# Fitting a nanobody to a DJ-1/PfpI family protein

A tryptophan in a short helix near the N terminus is the most distinctive residue of this site. It belongs to the target, a DJ-1/PfpI family protein from Actinomycetes, whose sequence here may cover only one domain.

Target: MSLTPWDRFPESGGVKERSIVFVVHEGFQPLDLVGPHEVFQHAGQLAGGYRCQVVAPRSGPVRAASGLPVHAGYGVDDLDPESVDTLVVAGGRGVTGRASMRG

Starting nanobody: QVQLQESGGGLVQAGDSLRLSCTTSGSNFRRYLMGWFRQAPGEEREFGASIFGSGYAEYADSVKGRFTISRDNAKNTVYLQMNSLKAEDTAVYYCAAKTLGLFRGSPIKTYWGQGTQVTVSS

In silico complex, binder last:
């Protein structure tokens, strides 16, 4: 991959988008991210208006149980809950987190 | 709007060290992905280093091992420590802040400082 680390967070297109936020942690179940992420990406291709973003307890890299690495732009404590349209909390061994937000 | 002010540039000799600083205003600094880029005359602006609010840092291969990015969230300041400078490091160095969209509905967007000149003579 020849892209820089800065390119992982592509700029918005200027259209207001609904933020779909995935909360992950070290060892998360990767299907809990990838499944819903694909659904929202497909819906956004048809209608627009969704932006999928990943958060974790600390910003930076997070590895799924399978070894799949993702990068969180924000720590959970740094986001504004009013900015979040839909919150999806990934499961995994050792953590049970449930959160529901309506934006 | 994110306003950025770089400082610390200057003329040094090959092998020297130099430390750049960049300050922002306001209380949202810890939420920004911060970075340093550089642009030599006649070339495109290139990525040097970035650092998340947590302190996790990443580097371009050309500077890895010689440059260290750090941040002090209490002082709204990001730093670039440049060691073992070479003539090819001569460039205008730009501080960048990327908002990541999860605060008050802000977009994902990059803001730039005006740059500080670093000149390394051989």

None of these binders has been made or assayed, so every structure and binding effect is a prediction. Numbering runs sequentially along each chain, with no antibody scheme.

At the start, the binder's framework residues F37 and F47 join residues from all three CDRs around that tryptophan, target W6. Each variant edits the best design so far and is compared with it.

## 1. What do Y56M and I108A do to the starting design?

Predicted affinity falls sharply. In the starting design, CDR2's Y56 rests on target P61, while CDR3's I108 lies against target F9, E11 and R51. The variant yields no reliable pose. Trading a ring for a flexible chain and a branched side chain for a methyl group may remove too much packing.

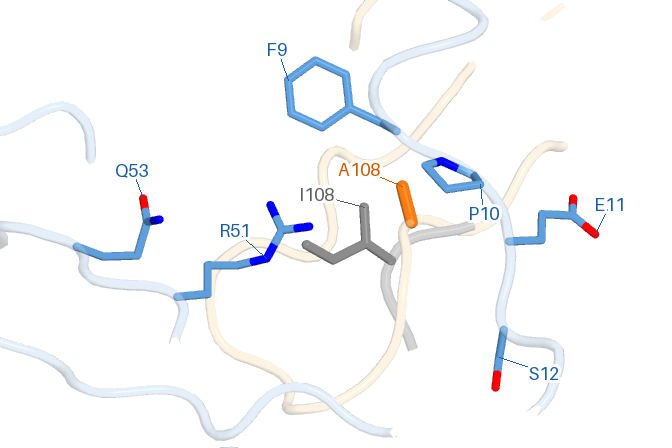
I108A near target F9, E11 and R51, with the old side chain gray, the new one orange and target residues blue. Only one of the repeated predictions is pictured each time, with dashes for its possible hydrogen bonds; a bond that most other predictions lack is treated as absent in the text.

## 2. How do F52Y and G53A affect CDR2?

The pair is predicted to improve binding and is carried forward. Binder F52 lies against target F9, S59, G60, H71 and G73. Tyrosine keeps the first three contacts and hydrogen-bonds to target R8 and H71, so its hydroxyl plausibly suits this partly polar patch. Binder A53 only grazes the target, like the glycine it replaces, though its contribution cannot be separated out.

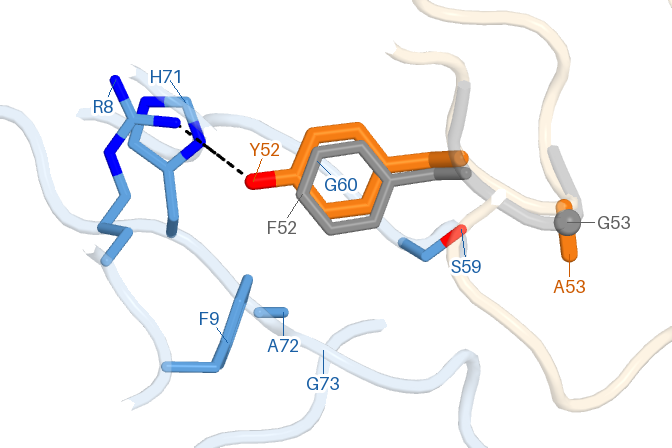
F52Y and G53A with target R8, F9, S59, G60 and H71.

## 3. What follows from R31S and L100R?

The variant is far inferior by the score, and no dependable pose emerges. Before the edits, CDR1's R31 hydrogen-bonds to the backbone of target D78, and CDR3's L100 sits against target F9, G73 and Y74. Serine probably lacks the reach, while arginine would bring charge into an aromatic patch.

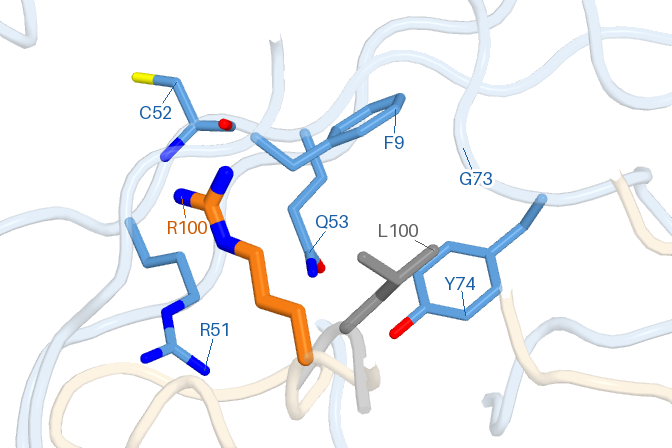
L100R, overlaid on the earlier design's pose, with target F9, G73 and Y74.

## 4. What is the effect of Y56L and P107L?

These edits are computed to be strongly unfavorable, leaving the pose unresolved. Binder Y56 gives up the ring that meets target P61. CDR3's P107 only brushes target S12 to G14 and R51, but its rigidity may help shape the loop.

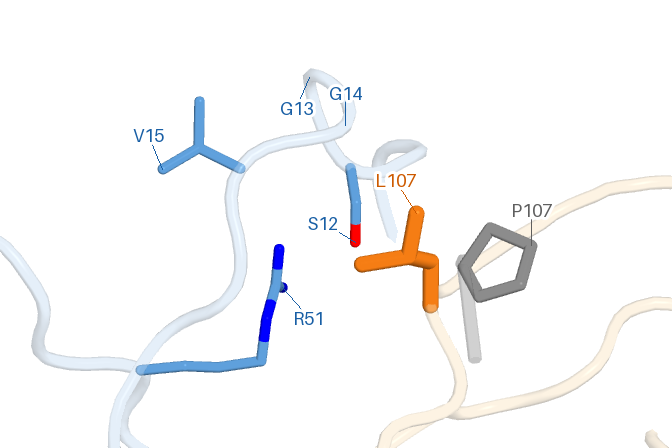
P107L beside target S12, G13, G14 and R51.

## 5. How does the design respond to G35S and G105D?

Predicted affinity falls steeply, with no trustworthy pose. CDR1's G35 lies at the edge of target W6, and CDR3's G105 skims target G14 and V15. Such light contacts explain little, but glycine may provide clearance or backbone angles that other residues cannot.

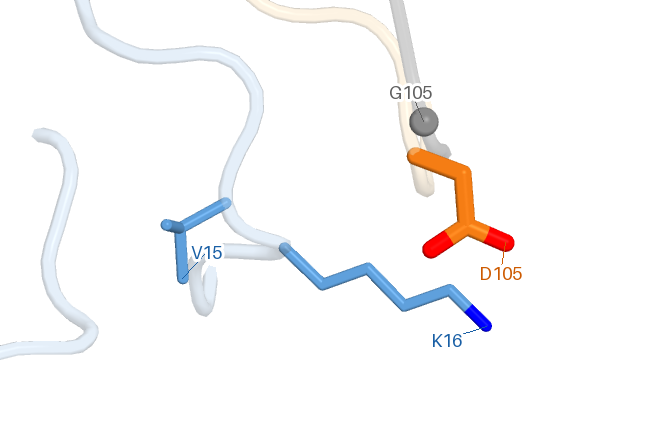
G105D near target V15 and K16.

## 6. What happens with S50K and G101L?

They are predicted to impair binding severely, and the model cannot place the binder reliably. CDR2's small S50 normally touches target W6, while the backbone of CDR3's G101 hydrogen-bonds to target R51 and Y74. Larger side chains could crowd either close approach.

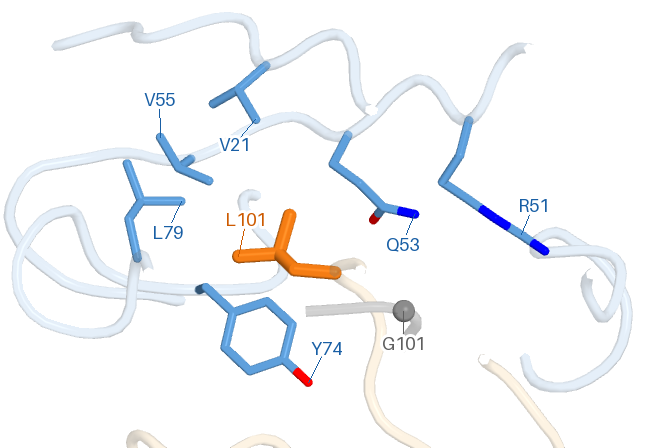
G101L among target R51, Q53, Y74 and L79.

## 7. What do L100V and I108V change in CDR3?

Predicted affinity rises, and both edits stay. Binder V100 keeps leucine's packing on target F9, G73 and Y74, though not its backbone hydrogen bonds. Binder V108 leaves target F9 but still meets E11 and R51, and it adds backbone hydrogen bonding to target S12. Slightly smaller hydrophobic groups may let the loop settle more comfortably.

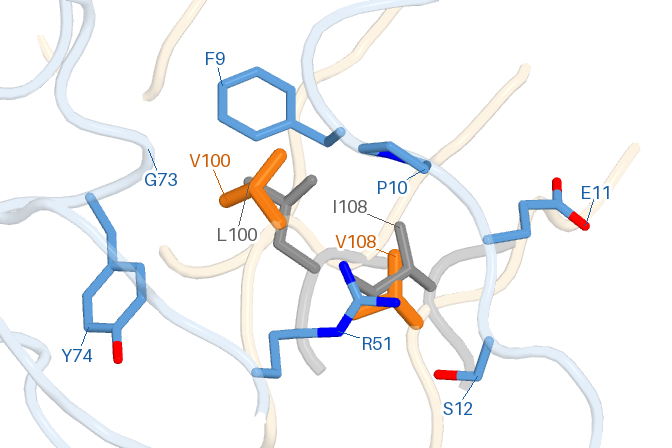
I108V and L100V with target F9, E11, S12, R51 and Y74.

## 8. How do T99N and L102V compare?

The variant is superior by the score and becomes the best design so far. CDR3 position 99 has no lasting target contact with either residue. Binder V102 drops leucine's packing on target E17 and S19 but keeps R51 and a backbone hydrogen bond to Q53. Elsewhere, binder F47 regains target W6 and binder Y52 packs on target H71. The edited residues' own contacts do not explain the gain.

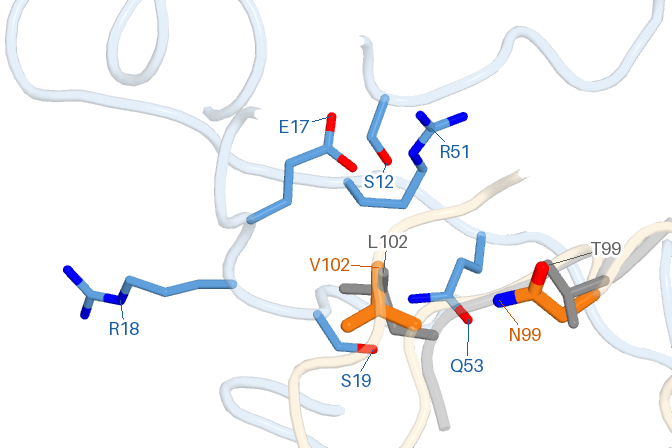
L102V and T99N with target E17, S19, R51 and Q53.

## 9. What comes of R31K and V108I?

The combination is computed to be unfavorable. Binder K31 still touches target D78 but loses arginine's hydrogen bond to its backbone. Binder I108 makes the same contacts as valine, while nearby V102 loses target R51 and Q53. Lysine's more limited hydrogen bonding or a shift in CDR3 could be responsible.

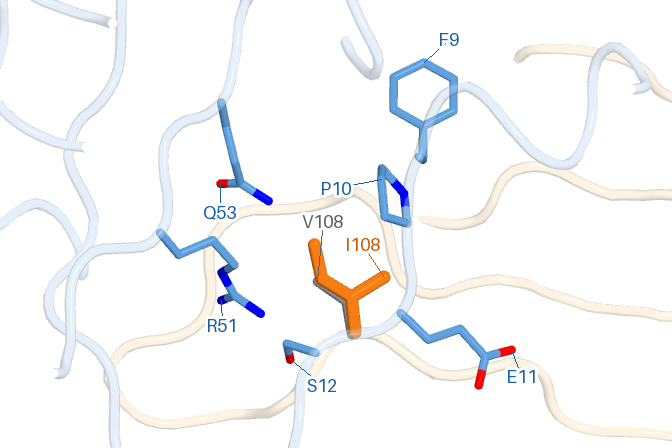
V108I beside target E11, S12 and R51.

## 10. What if Y52F and V102L restore two starting residues?

Predicted affinity falls. Binder F52 keeps the ring's packing but loses the hydrogen bonds to target R8 and H71. Binder L102 recovers target E17 and S19. The result agrees with variants 2 and 8 and suggests that the hydroxyl is useful, without isolating either edit.

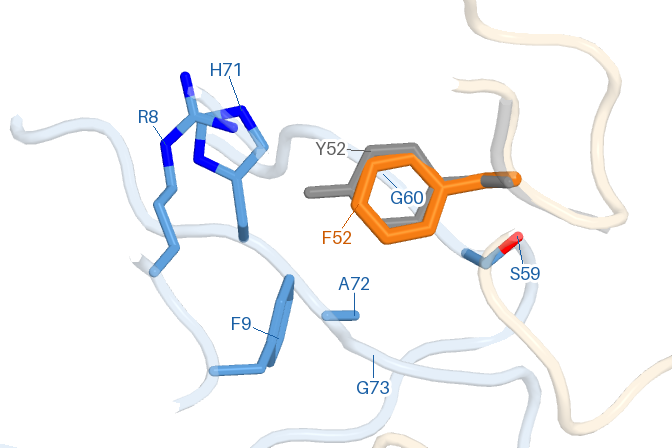
Y52F with target R8, F9 and H71.

## 11. How do R30K and G35F affect CDR1?

By the score the variant is greatly inferior, and it has no credible pose. Binder R30 ordinarily forms a salt bridge with target D78, which lysine could in principle retain. A phenyl ring in place of binder G35 may crowd target W6.

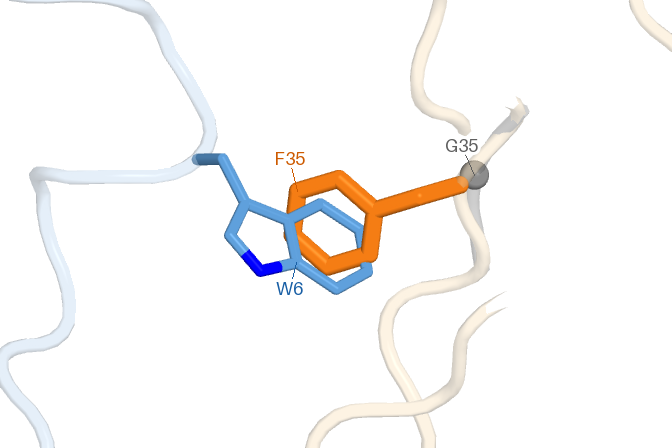
G35F, superimposed on the earlier design's pose, next to target W6.

## 12. What do L33F and S54K bring?

A large fall in affinity is predicted. In CDR1, F33 keeps leucine's contacts with target W6 and F9 and adds P5. In CDR2, S54 packs and hydrogen-bonds along target R58 and S59, whereas K54 keeps only a backbone bond to S59. Lysine probably fits this loop poorly and brings positive charge near an arginine.

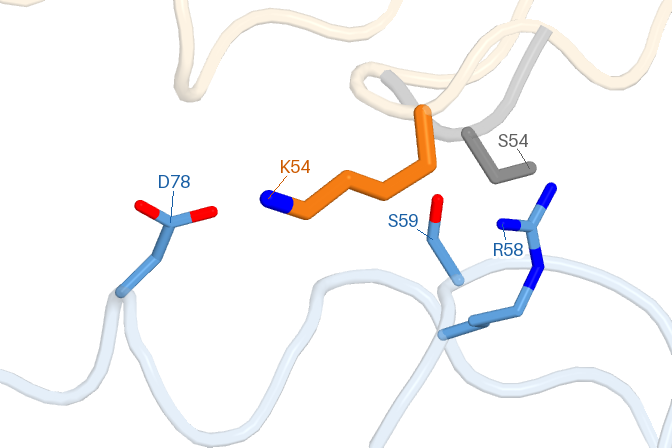
S54K near target R58, S59 and D78.

## 13. How does the design fare with Y56Q and F103V?

The edits are computed to be highly unfavorable. Binder Q56 still meets target P61. CDR3's F103 lies against target Y74 and D80, but valine only grazes D80 and S83, and neighboring binder R104 loses its salt bridge to target D80. The phenyl ring may help seat this stretch of the loop.

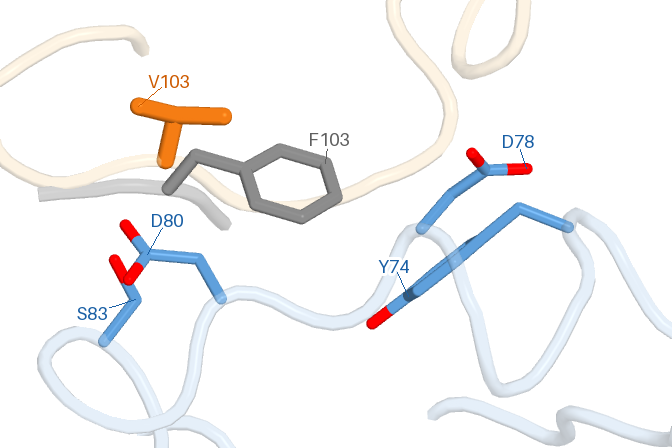
F103V with target Y74, D80 and S83.

## 14. What results from G35T and T110K?

Binding is predicted to be badly impaired, with no settled pose. CDR3's T110 hydrogen-bonds to target W6 and E11, a short-range arrangement that lysine is unlikely to reproduce. This variant also fills the space at binder G35, so either edit could be the cause.

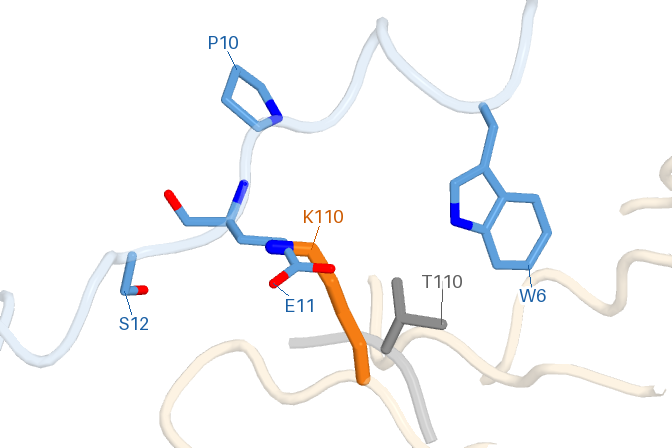
T110K, placed on the earlier design's pose, with target W6 and E11.

## 15. What do the serine edits R31S and V108S do?

Predicted affinity falls a long way. Binder S31 loses hold of target D78. Binder S108 keeps the backbone pairing with target S12 and hydrogen-bonds to R51, but gives up valine's packing on E11 and R51. The new polar bond apparently cannot offset the combined losses.

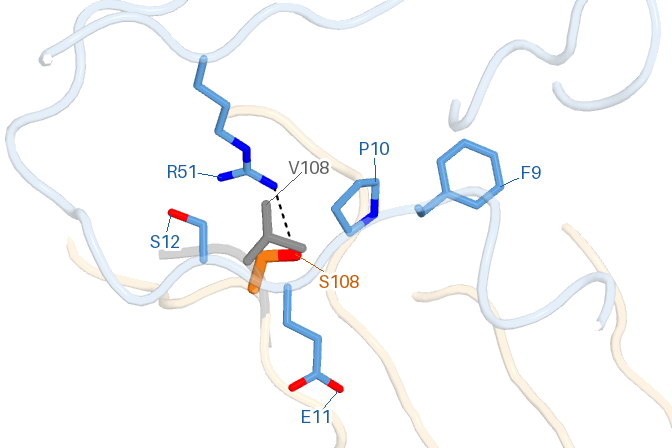
V108S beside target E11, S12 and R51.

## 16. What is the outcome of E58K and T110K?

The variant proves far inferior by the score and cannot be positioned with confidence. CDR2's E58 normally touches target P5 and forms a salt bridge with target R8, which lysine would be expected to repel. Binder T110's bonds to target W6 and E11 are again at stake.

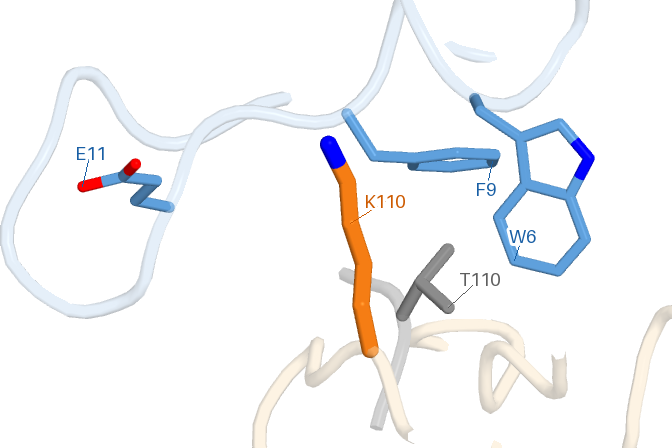
T110K near target W6, F9 and E11.

## 17. How do A96N and F103Y alter CDR3?

They are predicted to impair binding. Binder N96 touches target W6 as alanine does, but binder F47 and T110 lose their contacts with it, perhaps because the larger, polar side chain disturbs the fit. Binder Y103 keeps target D80 and loses Y74, with no new hydrogen bond in return.

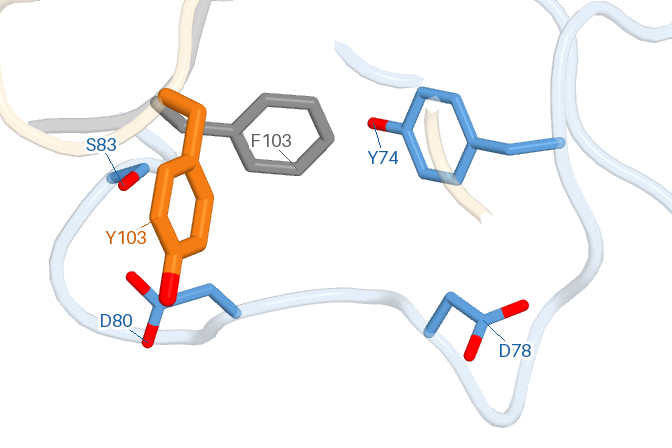
F103Y with target Y74, D80 and S83.

## 18. What happens when E58D and V108A shorten two side chains?

Computed affinity falls heavily, and the pose is uncertain. Aspartate keeps binder E58's charge but may not reach target R8. Alanine offers less surface than binder V108 to target E11 and R51, echoing variants 1 and 15.

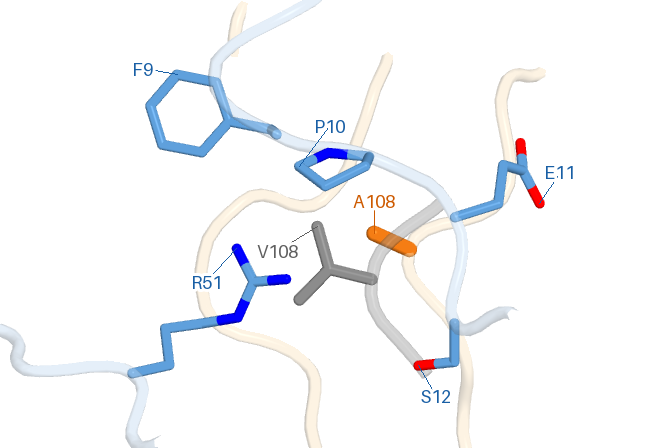
V108A near target E11, S12 and R51.

## 19. What do R30G and A97F change?

This pair is computed to be unfavorable. Glycine removes binder R30's salt bridge and packing with target D78. CDR3's F97 only grazes target W6, just as alanine does. The lost charge pair is the likelier explanation, though the added bulk may also matter.

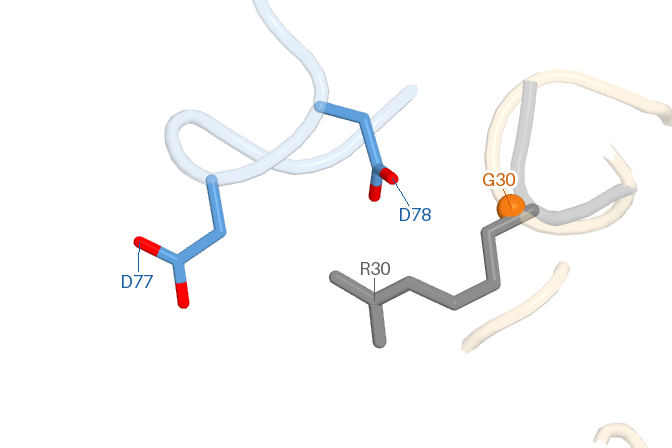
R30G beside target D77 and D78.

## What does this target want from a binder?

Variant 8 is the best overall. It carries F52Y, G53A, T99N, L100V, L102V and I108V, is far superior to the start by the score, and has a confidently predicted interface.

Final nanobody: QVQLQESGGGLVQAGDSLRLSCTTSGSNFRRYLMGWFRQAPGEEREFGASIYASGYAEYADSVKGRFTISRDNAKNTVYLQMNSLKAEDTAVYYCAAKNVGVFRGSPVKTYWGQGTQVTVSS

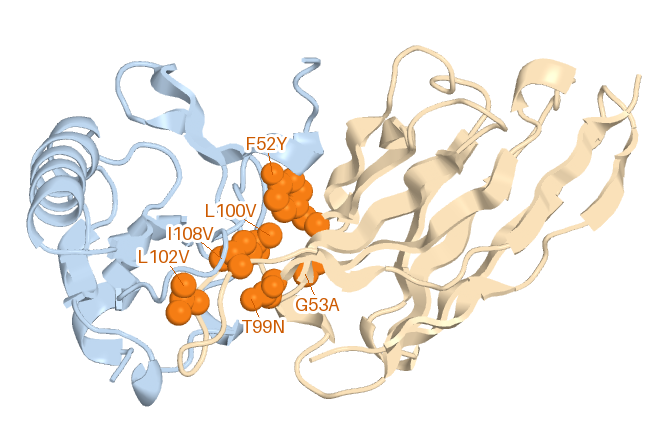
The final complex, with the target pale blue, the binder pale orange and side chains that differ from the start as orange spheres.

Because every variant pairs two edits, preferences at single positions are inferences. Around target W6, the predictions favor a close fit: binder L33, F37, F47 and K98 for packing, small residues at 35, 50 and 96, and T110 for hydrogen bonds to target W6 and E11.

In CDR1 they favor arginines at 30 and 31 facing target D78. In CDR2 they favor Y52 and E58 toward target R8, a compact S54 against target S59, and Y56 on target P61. In CDR3 they favor valines at 100, 102 and 108 along target F9, Y74 and R51, with F103 and R104 beside target D80.

The predictions argue against replacing binder glycines 35, 101 and 105, putting long positive side chains at 50, 54, 58, 100 or 110, removing the aromatic rings at 56 and 103, or shrinking position 108 below valine.